User: The target is the plasmid stabilization system protein: MKYKAIVRHEAENDLKEAFSWYEDKRKGLGYDFLLQIDAGIRFIERNPKIHPEEYKRTRKHLIKRFPYKIIYLVEQEKIIVLAVIHSRRSSKIIKKRIEIS

The starting binder is a nanobody, numbered sequentially: QWQLVESGGGLVQAGGSLRLSCTASGFTVSSHPMGWYRQTAGNEREWVAWIDTGGSTIYADSVKGRFTISRDNAKNTVYLQMNSLKPEDTAVYYCAALSFSGSGPGWRMYWGQGTPVTVSS

Predicted complex (target, then binder):
């Protein structure tokens, strides 16, 4: 079965903010960050249930080289990316994103 | 359907030049950020160069002054001109395009199949 990732608006904003922050630190670093996010999303699409369910059935995937995690849900043939946040932050901070949607 | 096809790779002596091409279908190259990445065996893929929708370019420090990214909208093609090549530039080169939720099928990076470049001393 083939899963497709859908990046929610809020997660896209997380990506834009992180990208801008890394580009402010060093030109080109944001493009390395985007590479790792893409690799992470592709891995999740191939292995949607490899990570345990945690807060509100969300799962987390740590990406390489950068201290960020992808927070997602597995739905019928879909991966819903809810957040891309710093790896030390609790998934509970996305409570609004889950309850609002 | 979005596709990216790279060409122009090959074997070249150090100090030489190559031009890589990336031809897009399913979208217009000027409407999306595009770039080049490369990968050596046993290592992770790394960013090389990027061109945004407005035509602004940016390069990795390791290739600045030697590589130039450009595009030809009439041919729907993005190029990477590689000059003063070094053995360290040996890699498989990949073209990439970025889609957004407001432009095309949503946020996603698209990749070509890769074109190998070997720089011999």
């Amino acid at each position: 079965m083939k899963y497709k990732a859908i990046v929610r608006h809020e997660a896209e904003n997380d990506l834009k903010e992180a990208f801008s922050w890394y580009e402010d630190k060093r030109k080109g670093l944001g493009y390395d960050f985007l590479l790792q996010i893409d690799a992470g999303i592709r891995f999740i699409e191939r292995n949607p249930k490899i990570h345990p369910e945690e807060y509100k059935r969300t799962r987390k995937h740590l990406i390489k080289r950068f201290p960020y995690k992808i927070i997602y849900l597995v739905e019928q043939e879909k991966i819903i990316v809810l957040a891309v946040i710093h790896s030390r932050r609790s998934s509970k901070i996305i409570k609004k994103r889950i309850e609002i949607s | 359907q979005w596709q990216l096809v790279e060409s122009g790779g090959g074997l070249v002596q150090a100090g030489g030049s190559l031009r890589l091409s990336c031809t897009a279908s399913g979208f217009t190259v000027s409407s999306h950020p595009m770039g080049w990445y490369r990968q050596t065996a046993g290592n992770e893929r790394e960013w090389v160069a990027w061109i945004d929708t407005g035509g602004s370019t940016i390069y990795a420090d390791s290739v600045k002054g030697r590589f130039t990214i450009s595009r030809d909208n009439a041919k729907n093609t993005v190029y990477l001109q590689m000059n003063s090549l070094k053995p360290e530039d040996t890699a498989v080169y990949y073209c990439a395009a970025l889609s957004f939720s407001g432009s095309g099928p949503g946020w996603r990076m698209y990749w070509g199949q890769g074109t190998p470049v070997t720089v011999s001393s």

All structures and binding outcomes here are computational estimates, and none has been measured.

Suppose R108E were present in CDR3. Would the nanobody become a poorer binder?

Advisor: Yes, it is predicted to be a far poorer one. Binder R108 forms a salt bridge with target E45 but lies near the target's positive K4 and R42. Glutamate might suit those two, yet it would face a like charge at E45. The variant has no reliable modelled pose, so the cause is uncertain.

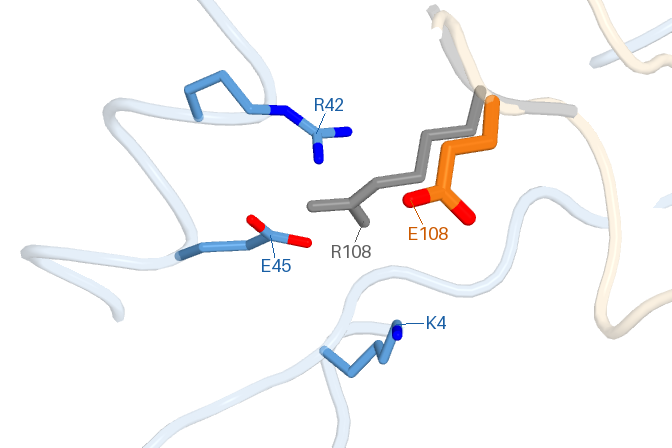
R108E is shown with the old side chain in gray, the new one in orange, and target K4, R42 and E45 in blue. These views use one predicted model apiece and draw its polar contacts as dashes; a bond that most other predictions lack is treated as absent in the text.

User: Label the W107L variant as gain, loss or neutral for binding.

Advisor: A large predicted loss. W107 in CDR3 rests against target V7, E12, L15, I37 and I41, a mostly hydrophobic patch. Leucine may be too small to cover it, though no dependable complex emerges to confirm that.

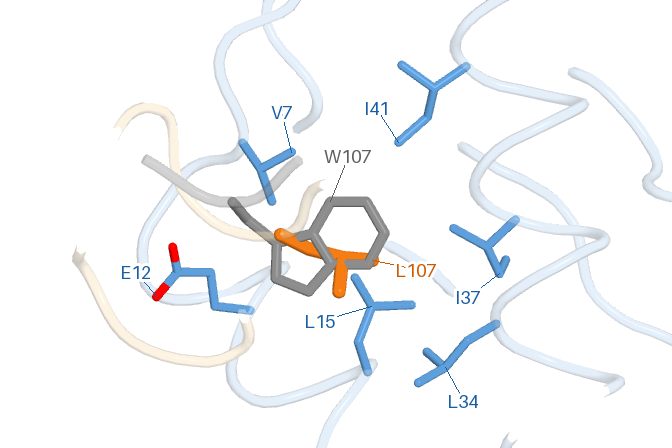
W107L is shown with target V7, E12, L15, L34, I37 and I41.

User: Does W50Y weaken or strengthen the association?

Advisor: It weakens it sharply in the prediction. W50 in CDR2 lies against target Y31, and with tyrosine the binder cannot be placed with confidence. The broader tryptophan ring may supply packing that a smaller, more polar aromatic cannot.

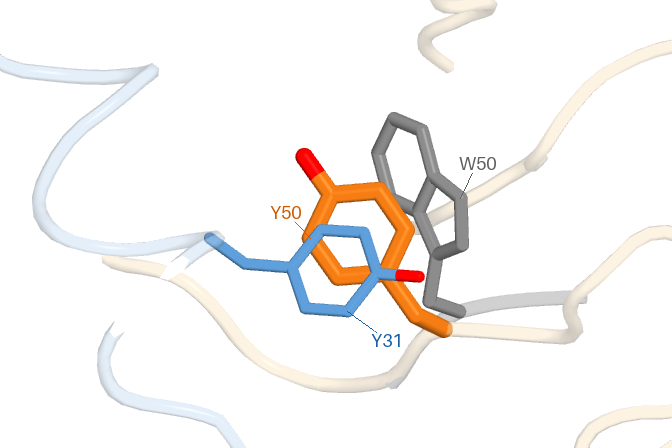
W50Y is shown beside target Y31.

User: Is R108Y likely to strengthen binding?

Advisor: No, it is expected to weaken it greatly. Tyrosine trades the salt bridge with target E45 for packing against target V7 and I41. Binder L98 gains contact with target L34, but binder E44, R45 and S101 lose their interactions with target Q36, L35 and E12, respectively. The new packing apparently cannot cover those losses.

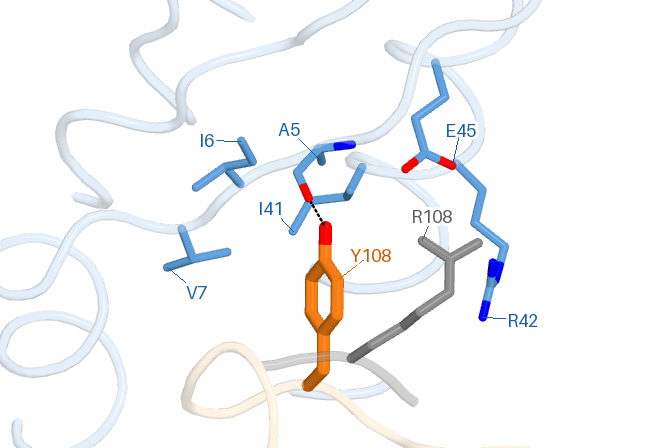
R108Y is shown with target V7, I41, R42 and E45.

User: Does P33D reduce the binder's affinity?

Advisor: No, predicted affinity increases, and this design becomes the incumbent. P33 in CDR1 has no consistent target contact, whereas aspartate hydrogen-bonds to target Y31, whose hydroxyl is a natural partner for a carboxylate.

Elsewhere, binder P105 gains a backbone-to-backbone hydrogen bond with target V7, and binder L98 and W107 reach target L34, while binder R45, I58 and S101 lose contacts. The benefit may reflect both the new bond to Y31 and a resettled CDR3.

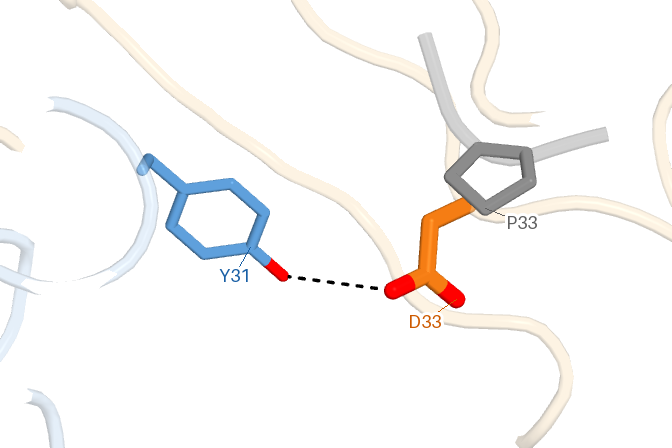
P33D is shown beside target Y31.

User: Suppose G106I were added to that incumbent. Would it become a poorer binder?

Advisor: Yes, a much poorer one, as modelled. Like glycine, isoleucine at this CDR3 position only grazes target V7 and E12, and the backbone bond between binder P105 and target V7 disappears. A branched side chain may prevent a loop shape that glycine permits.

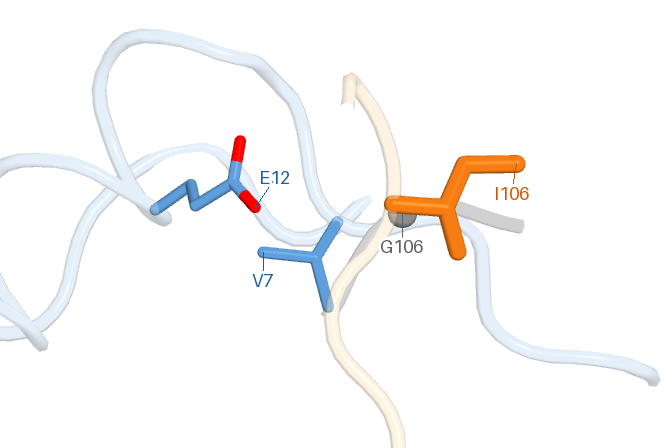
G106I is shown with target V7 and E12.

User: Is F100G a gain, a loss or neutral?

Advisor: A computed loss. F100 in CDR3 leans on target K16, and glycine gives up that contact. Binder P105 also loses its bond to target V7, and binder W107 its packing against target V7 and D38, although binder R108 regains the salt bridge with target E45. The ring may help seat the whole loop.

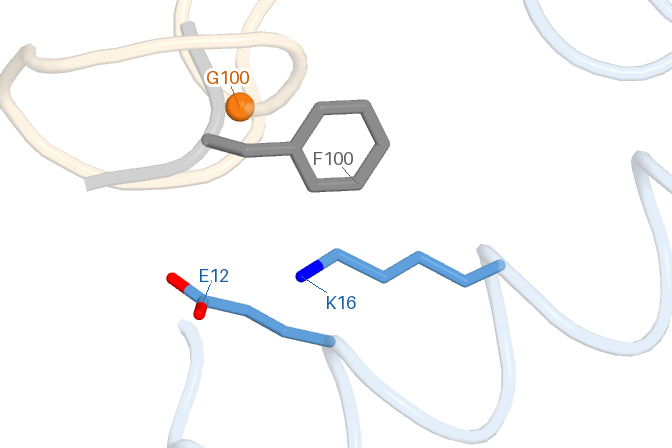
F100G is shown with target E12 and K16.

User: Does G106K weaken or strengthen the association?

Advisor: It is predicted to weaken it. Lysine could in principle pair with target E12, but it merely brushes E12 and V7, as glycine does. Target V7 loses both its backbone bond to binder P105 and its packing with binder W107, which suggests a disturbed loop.

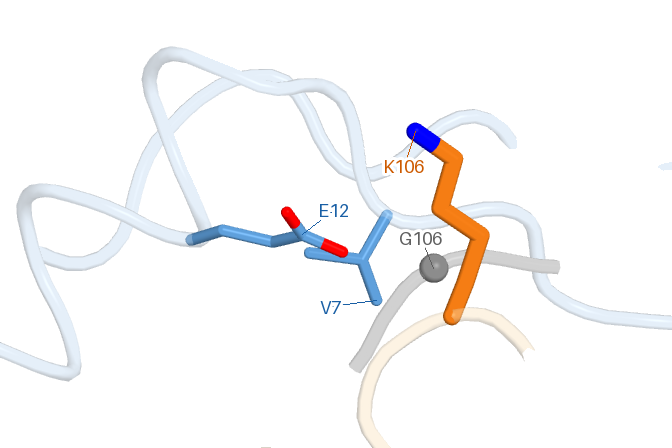
G106K is shown with target V7 and E12.

User: Is P105V likely to strengthen binding?

Advisor: No, modelled binding weakens. P105 in CDR3 bonds through its backbone to target V7, while valine makes no lasting contact. Binder F100 and S101 gain interactions with target E12, but binder W107 loses its backbone bond to that residue. Proline's rigidity may hold the main chain in position for V7.

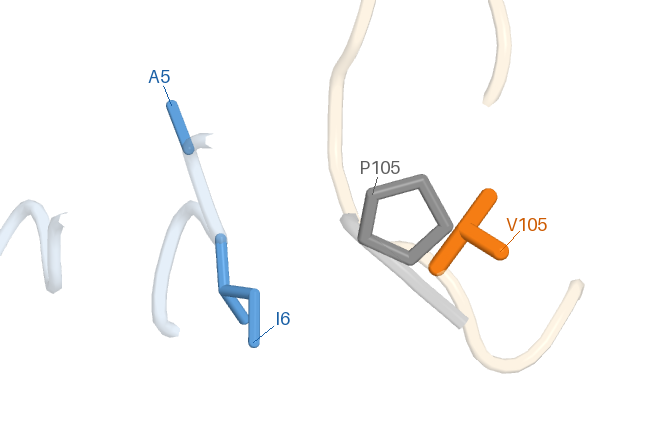
P105V is shown with target A5 and I6.

User: Does F100H reduce affinity?

Advisor: Yes, computed affinity falls. Histidine keeps a ring but not phenylalanine's contact with target K16, perhaps because it is smaller and more polar. Binder R108 recovers its salt bridge with target E45, yet binder P105 loses its bond to target V7, and binder W107 loses its backbone bond to target E12 and its packing with I37.

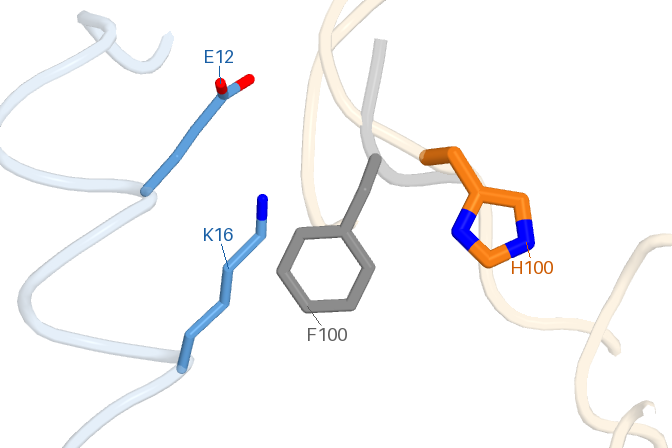
F100H is shown with target E12 and K16.

User: Suppose R108E were present, this time alongside P33D. Would the binder be poorer?

Advisor: Yes, far poorer by prediction. The incumbent's R108 sits near the like charge of target R42, and glutamate replaces that with a salt bridge to target K4. This looks favorable locally, but the backbone bonds from binder P105 and W107 to target V7 and E12 both vanish, and they probably matter more.

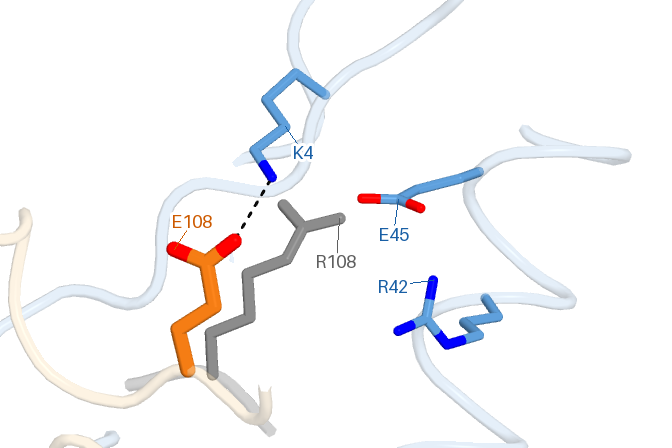
R108E is shown with target K4, R42 and E45.

User: Label D33V as gain, loss or neutral.

Advisor: A large loss in the calculations. Valine's side chain cannot make aspartate's hydrogen bond to target Y31, and no trustworthy pose results. This fits the idea that binder position 33 benefits from a hydrogen-bond acceptor.

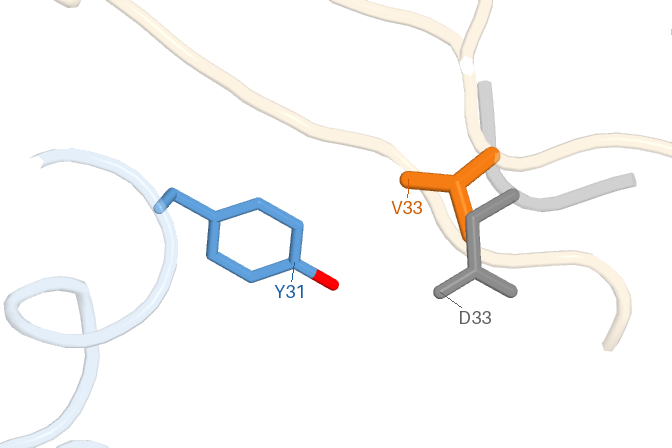
D33V is shown beside target Y31.

User: Does R108F weaken or strengthen the association?

Advisor: It weakens the modelled association. Where arginine sits near target R42, phenylalanine nestles against target L15, L34, I37, D38 and I41. Its binder neighbor W107 gains interactions with target A5 and D38 but loses L15 and the backbone bond to E12, and binder P105 loses its bond to target V7. The two rings may be competing for one patch.

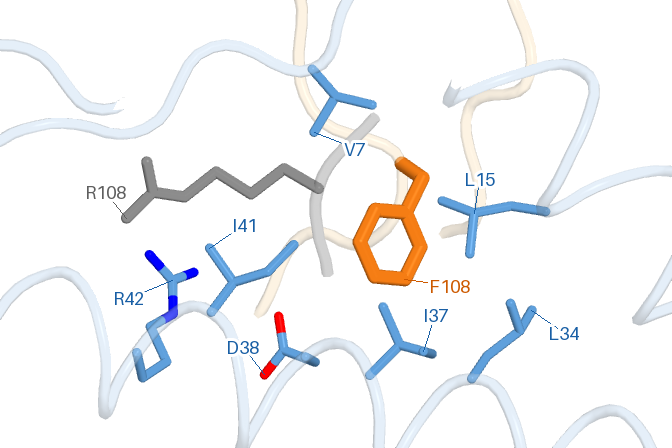
R108F is shown with target L15, L34, I37, D38, I41 and R42.

User: Is P105L likely to strengthen binding?

Advisor: No, weaker binding is expected. Leucine loses proline's backbone bond to target V7 and finds no stable contact in return. As with valine, hydrophobicity seems no substitute for proline's constraint on the backbone.

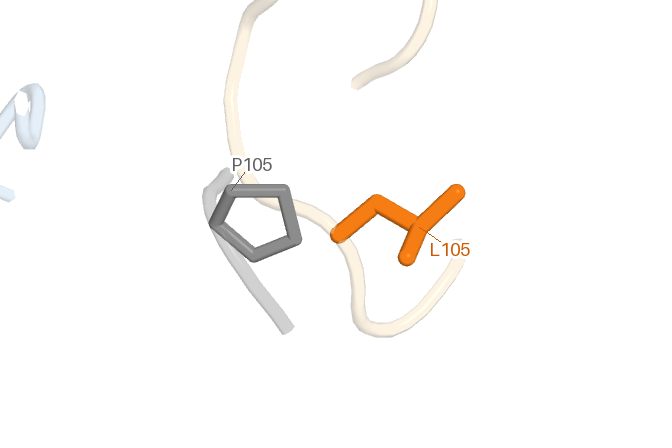
P105L is shown with the old binder laid onto the new pose and no target residue near enough to draw.

User: Does M109N reduce affinity?

Advisor: Yes, predicted affinity drops steeply. M109 in CDR3 lies against target L34 and D38, and the shorter, polar asparagine holds neither. Binder W47 gains contact with target D32, but binder Y37 and P105 lose their bonds to the backbone of target Y31 and V7. Methionine's long nonpolar chain may help steady the wider interface.

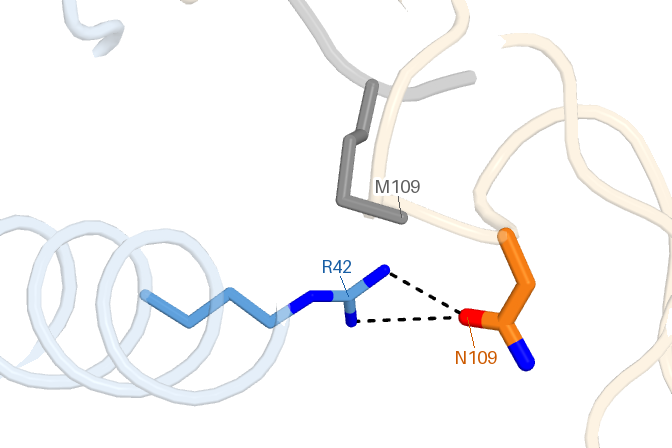
M109N is shown near target R42, with the old binder laid onto the new pose.

User: Suppose G106L were present. Would the binder be poorer?

Advisor: Yes, it is computed to be much poorer. Glycine skims target V7 and E12, while leucine has no persistent contact. Binder I58 regains target K27, but the backbone bonds of binder P105 and W107 to target V7 and E12 are lost. Added bulk again seems to distort the loop.

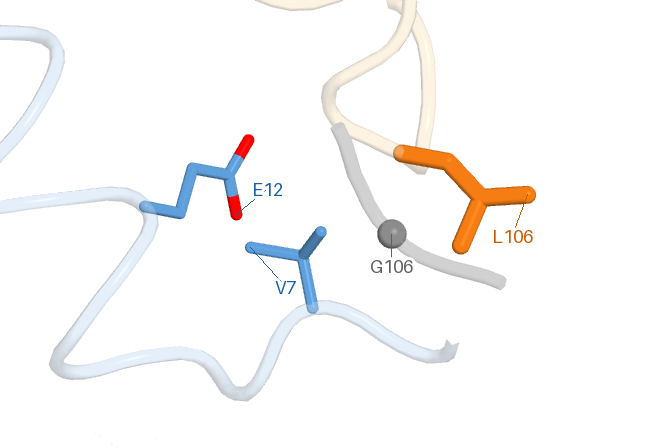
G106L is shown with target V7 and E12.

User: Is G104D a gain, a loss or neutral?

Advisor: A predicted gain, so it joins P33D in the incumbent. G104 in CDR3 scarcely reaches target I6, whereas aspartate packs against it. Binder S101 gains a backbone bond to target E12, and binder R108 is no longer close to target R42, though binder M109 loses target L34. No new salt bridge appears, so the benefit may come from packing and loop shape.

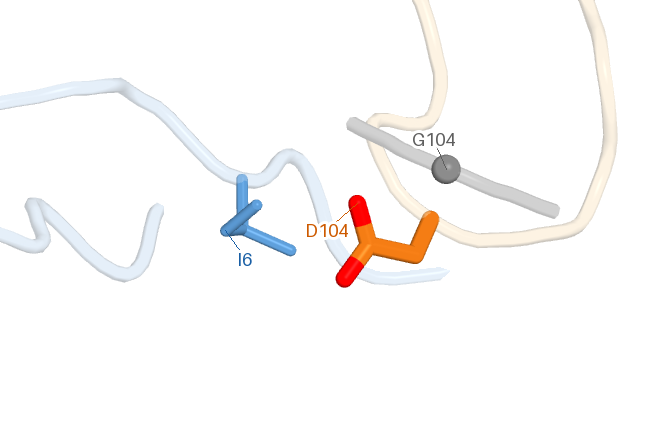
G104D is shown beside target I6.

User: Does G106A weaken or strengthen that incumbent's association?

Advisor: It weakens it greatly in the prediction. Glycine's faint contacts with target V7 and E12 become equally faint ones with A5 and V7. Binder S101 and G102 lose their backbone bonds to target E12, as does binder P105 to target V7. Binder M109 recovers target L34, and binder R108 again approaches target R42. Even a methyl group seems too much here.

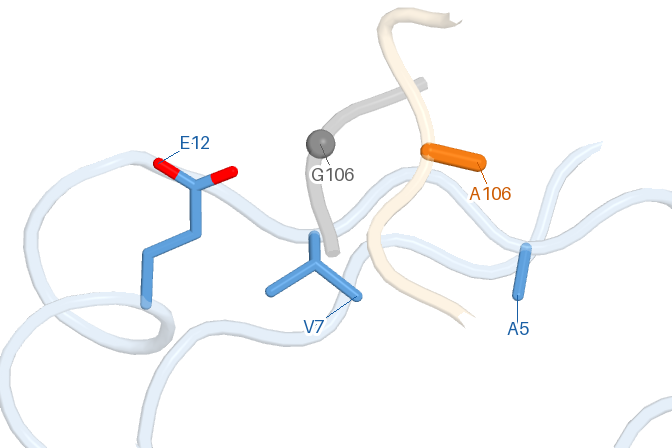
G106A is shown with target A5, V7 and E12.

User: Is W107F likely to strengthen binding?

Advisor: Yes, stronger binding is predicted, and the edit is kept. Phenylalanine retains tryptophan's packing against target V7, L15, L34, I37 and D38 and the backbone bond to E12, giving up packing with E12 and I41. Binder M109 gains a backbone bond to target D38, although binder R108 is back near target R42. A compact ring may fit this patch more comfortably. Leucine's poor result suggests the ring matters, but that trial uses the starting design.

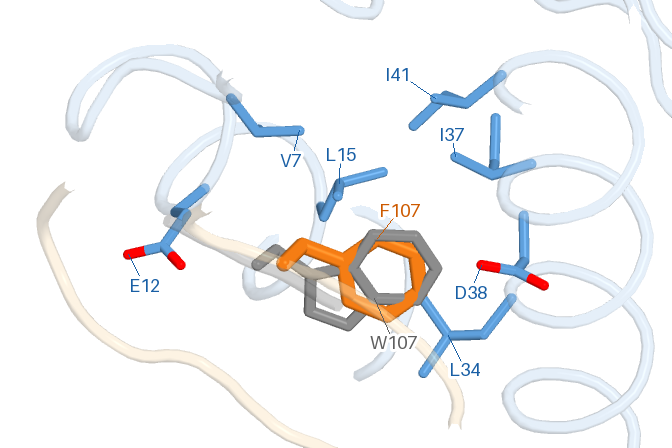
W107F is shown with target V7, E12, L15, L34, I37, D38 and I41.

User: Which design is best overall?

Advisor: The one carrying P33D, G104D and W107F. Its modelled interface is confident, and it is predicted to bind far better than the start.

Its sequence is: QWQLVESGGGLVQAGGSLRLSCTASGFTVSSHDMGWYRQTAGNEREWVAWIDTGGSTIYADSVKGRFTISRDNAKNTVYLQMNSLKPEDTAVYYCAALSFSGSDPGFRMYWGQGTPVTVSS

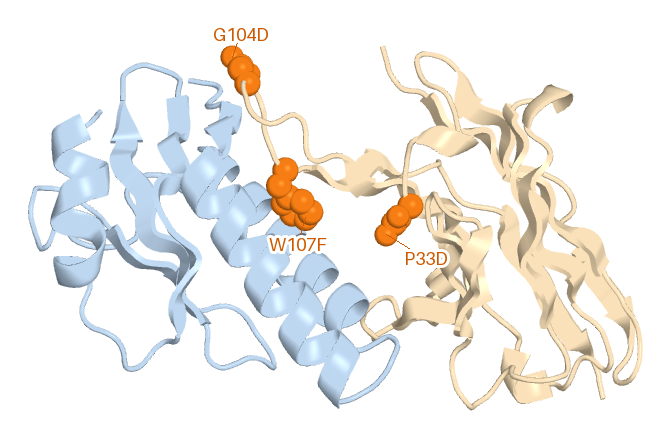
The final complex is shown with the target in pale blue, the binder in pale orange, and the side chains from P33D, G104D and W107F as orange spheres.

User: What does this target want from a binder?

Advisor: The predictions favor surrounding target Y31 with a hydrogen-bond acceptor at binder position 33 and packing from binder W50, I58 and L98. Framework Y37 bonds to the backbone of Y31 and, with binder W111, covers target L35, while binder E44 pairs with target K64.

In CDR3, they favor phenylalanine at 107 for the target's hydrophobic patch, phenylalanine at 100 against target K16, aspartate at 104 against target I6, and methionine at 109 against target D38. Binder P105 and G106 appear to shape the loop for its backbone bonds to target V7 and E12.

They argue against adding a side chain at binder position 106, replacing P105, shrinking W50, F100 or M109, or using valine at 33 or leucine at 107. They also favor keeping R108 despite nearby target R42, since glutamate and aromatic replacements can win local contacts while costing hydrogen bonds elsewhere.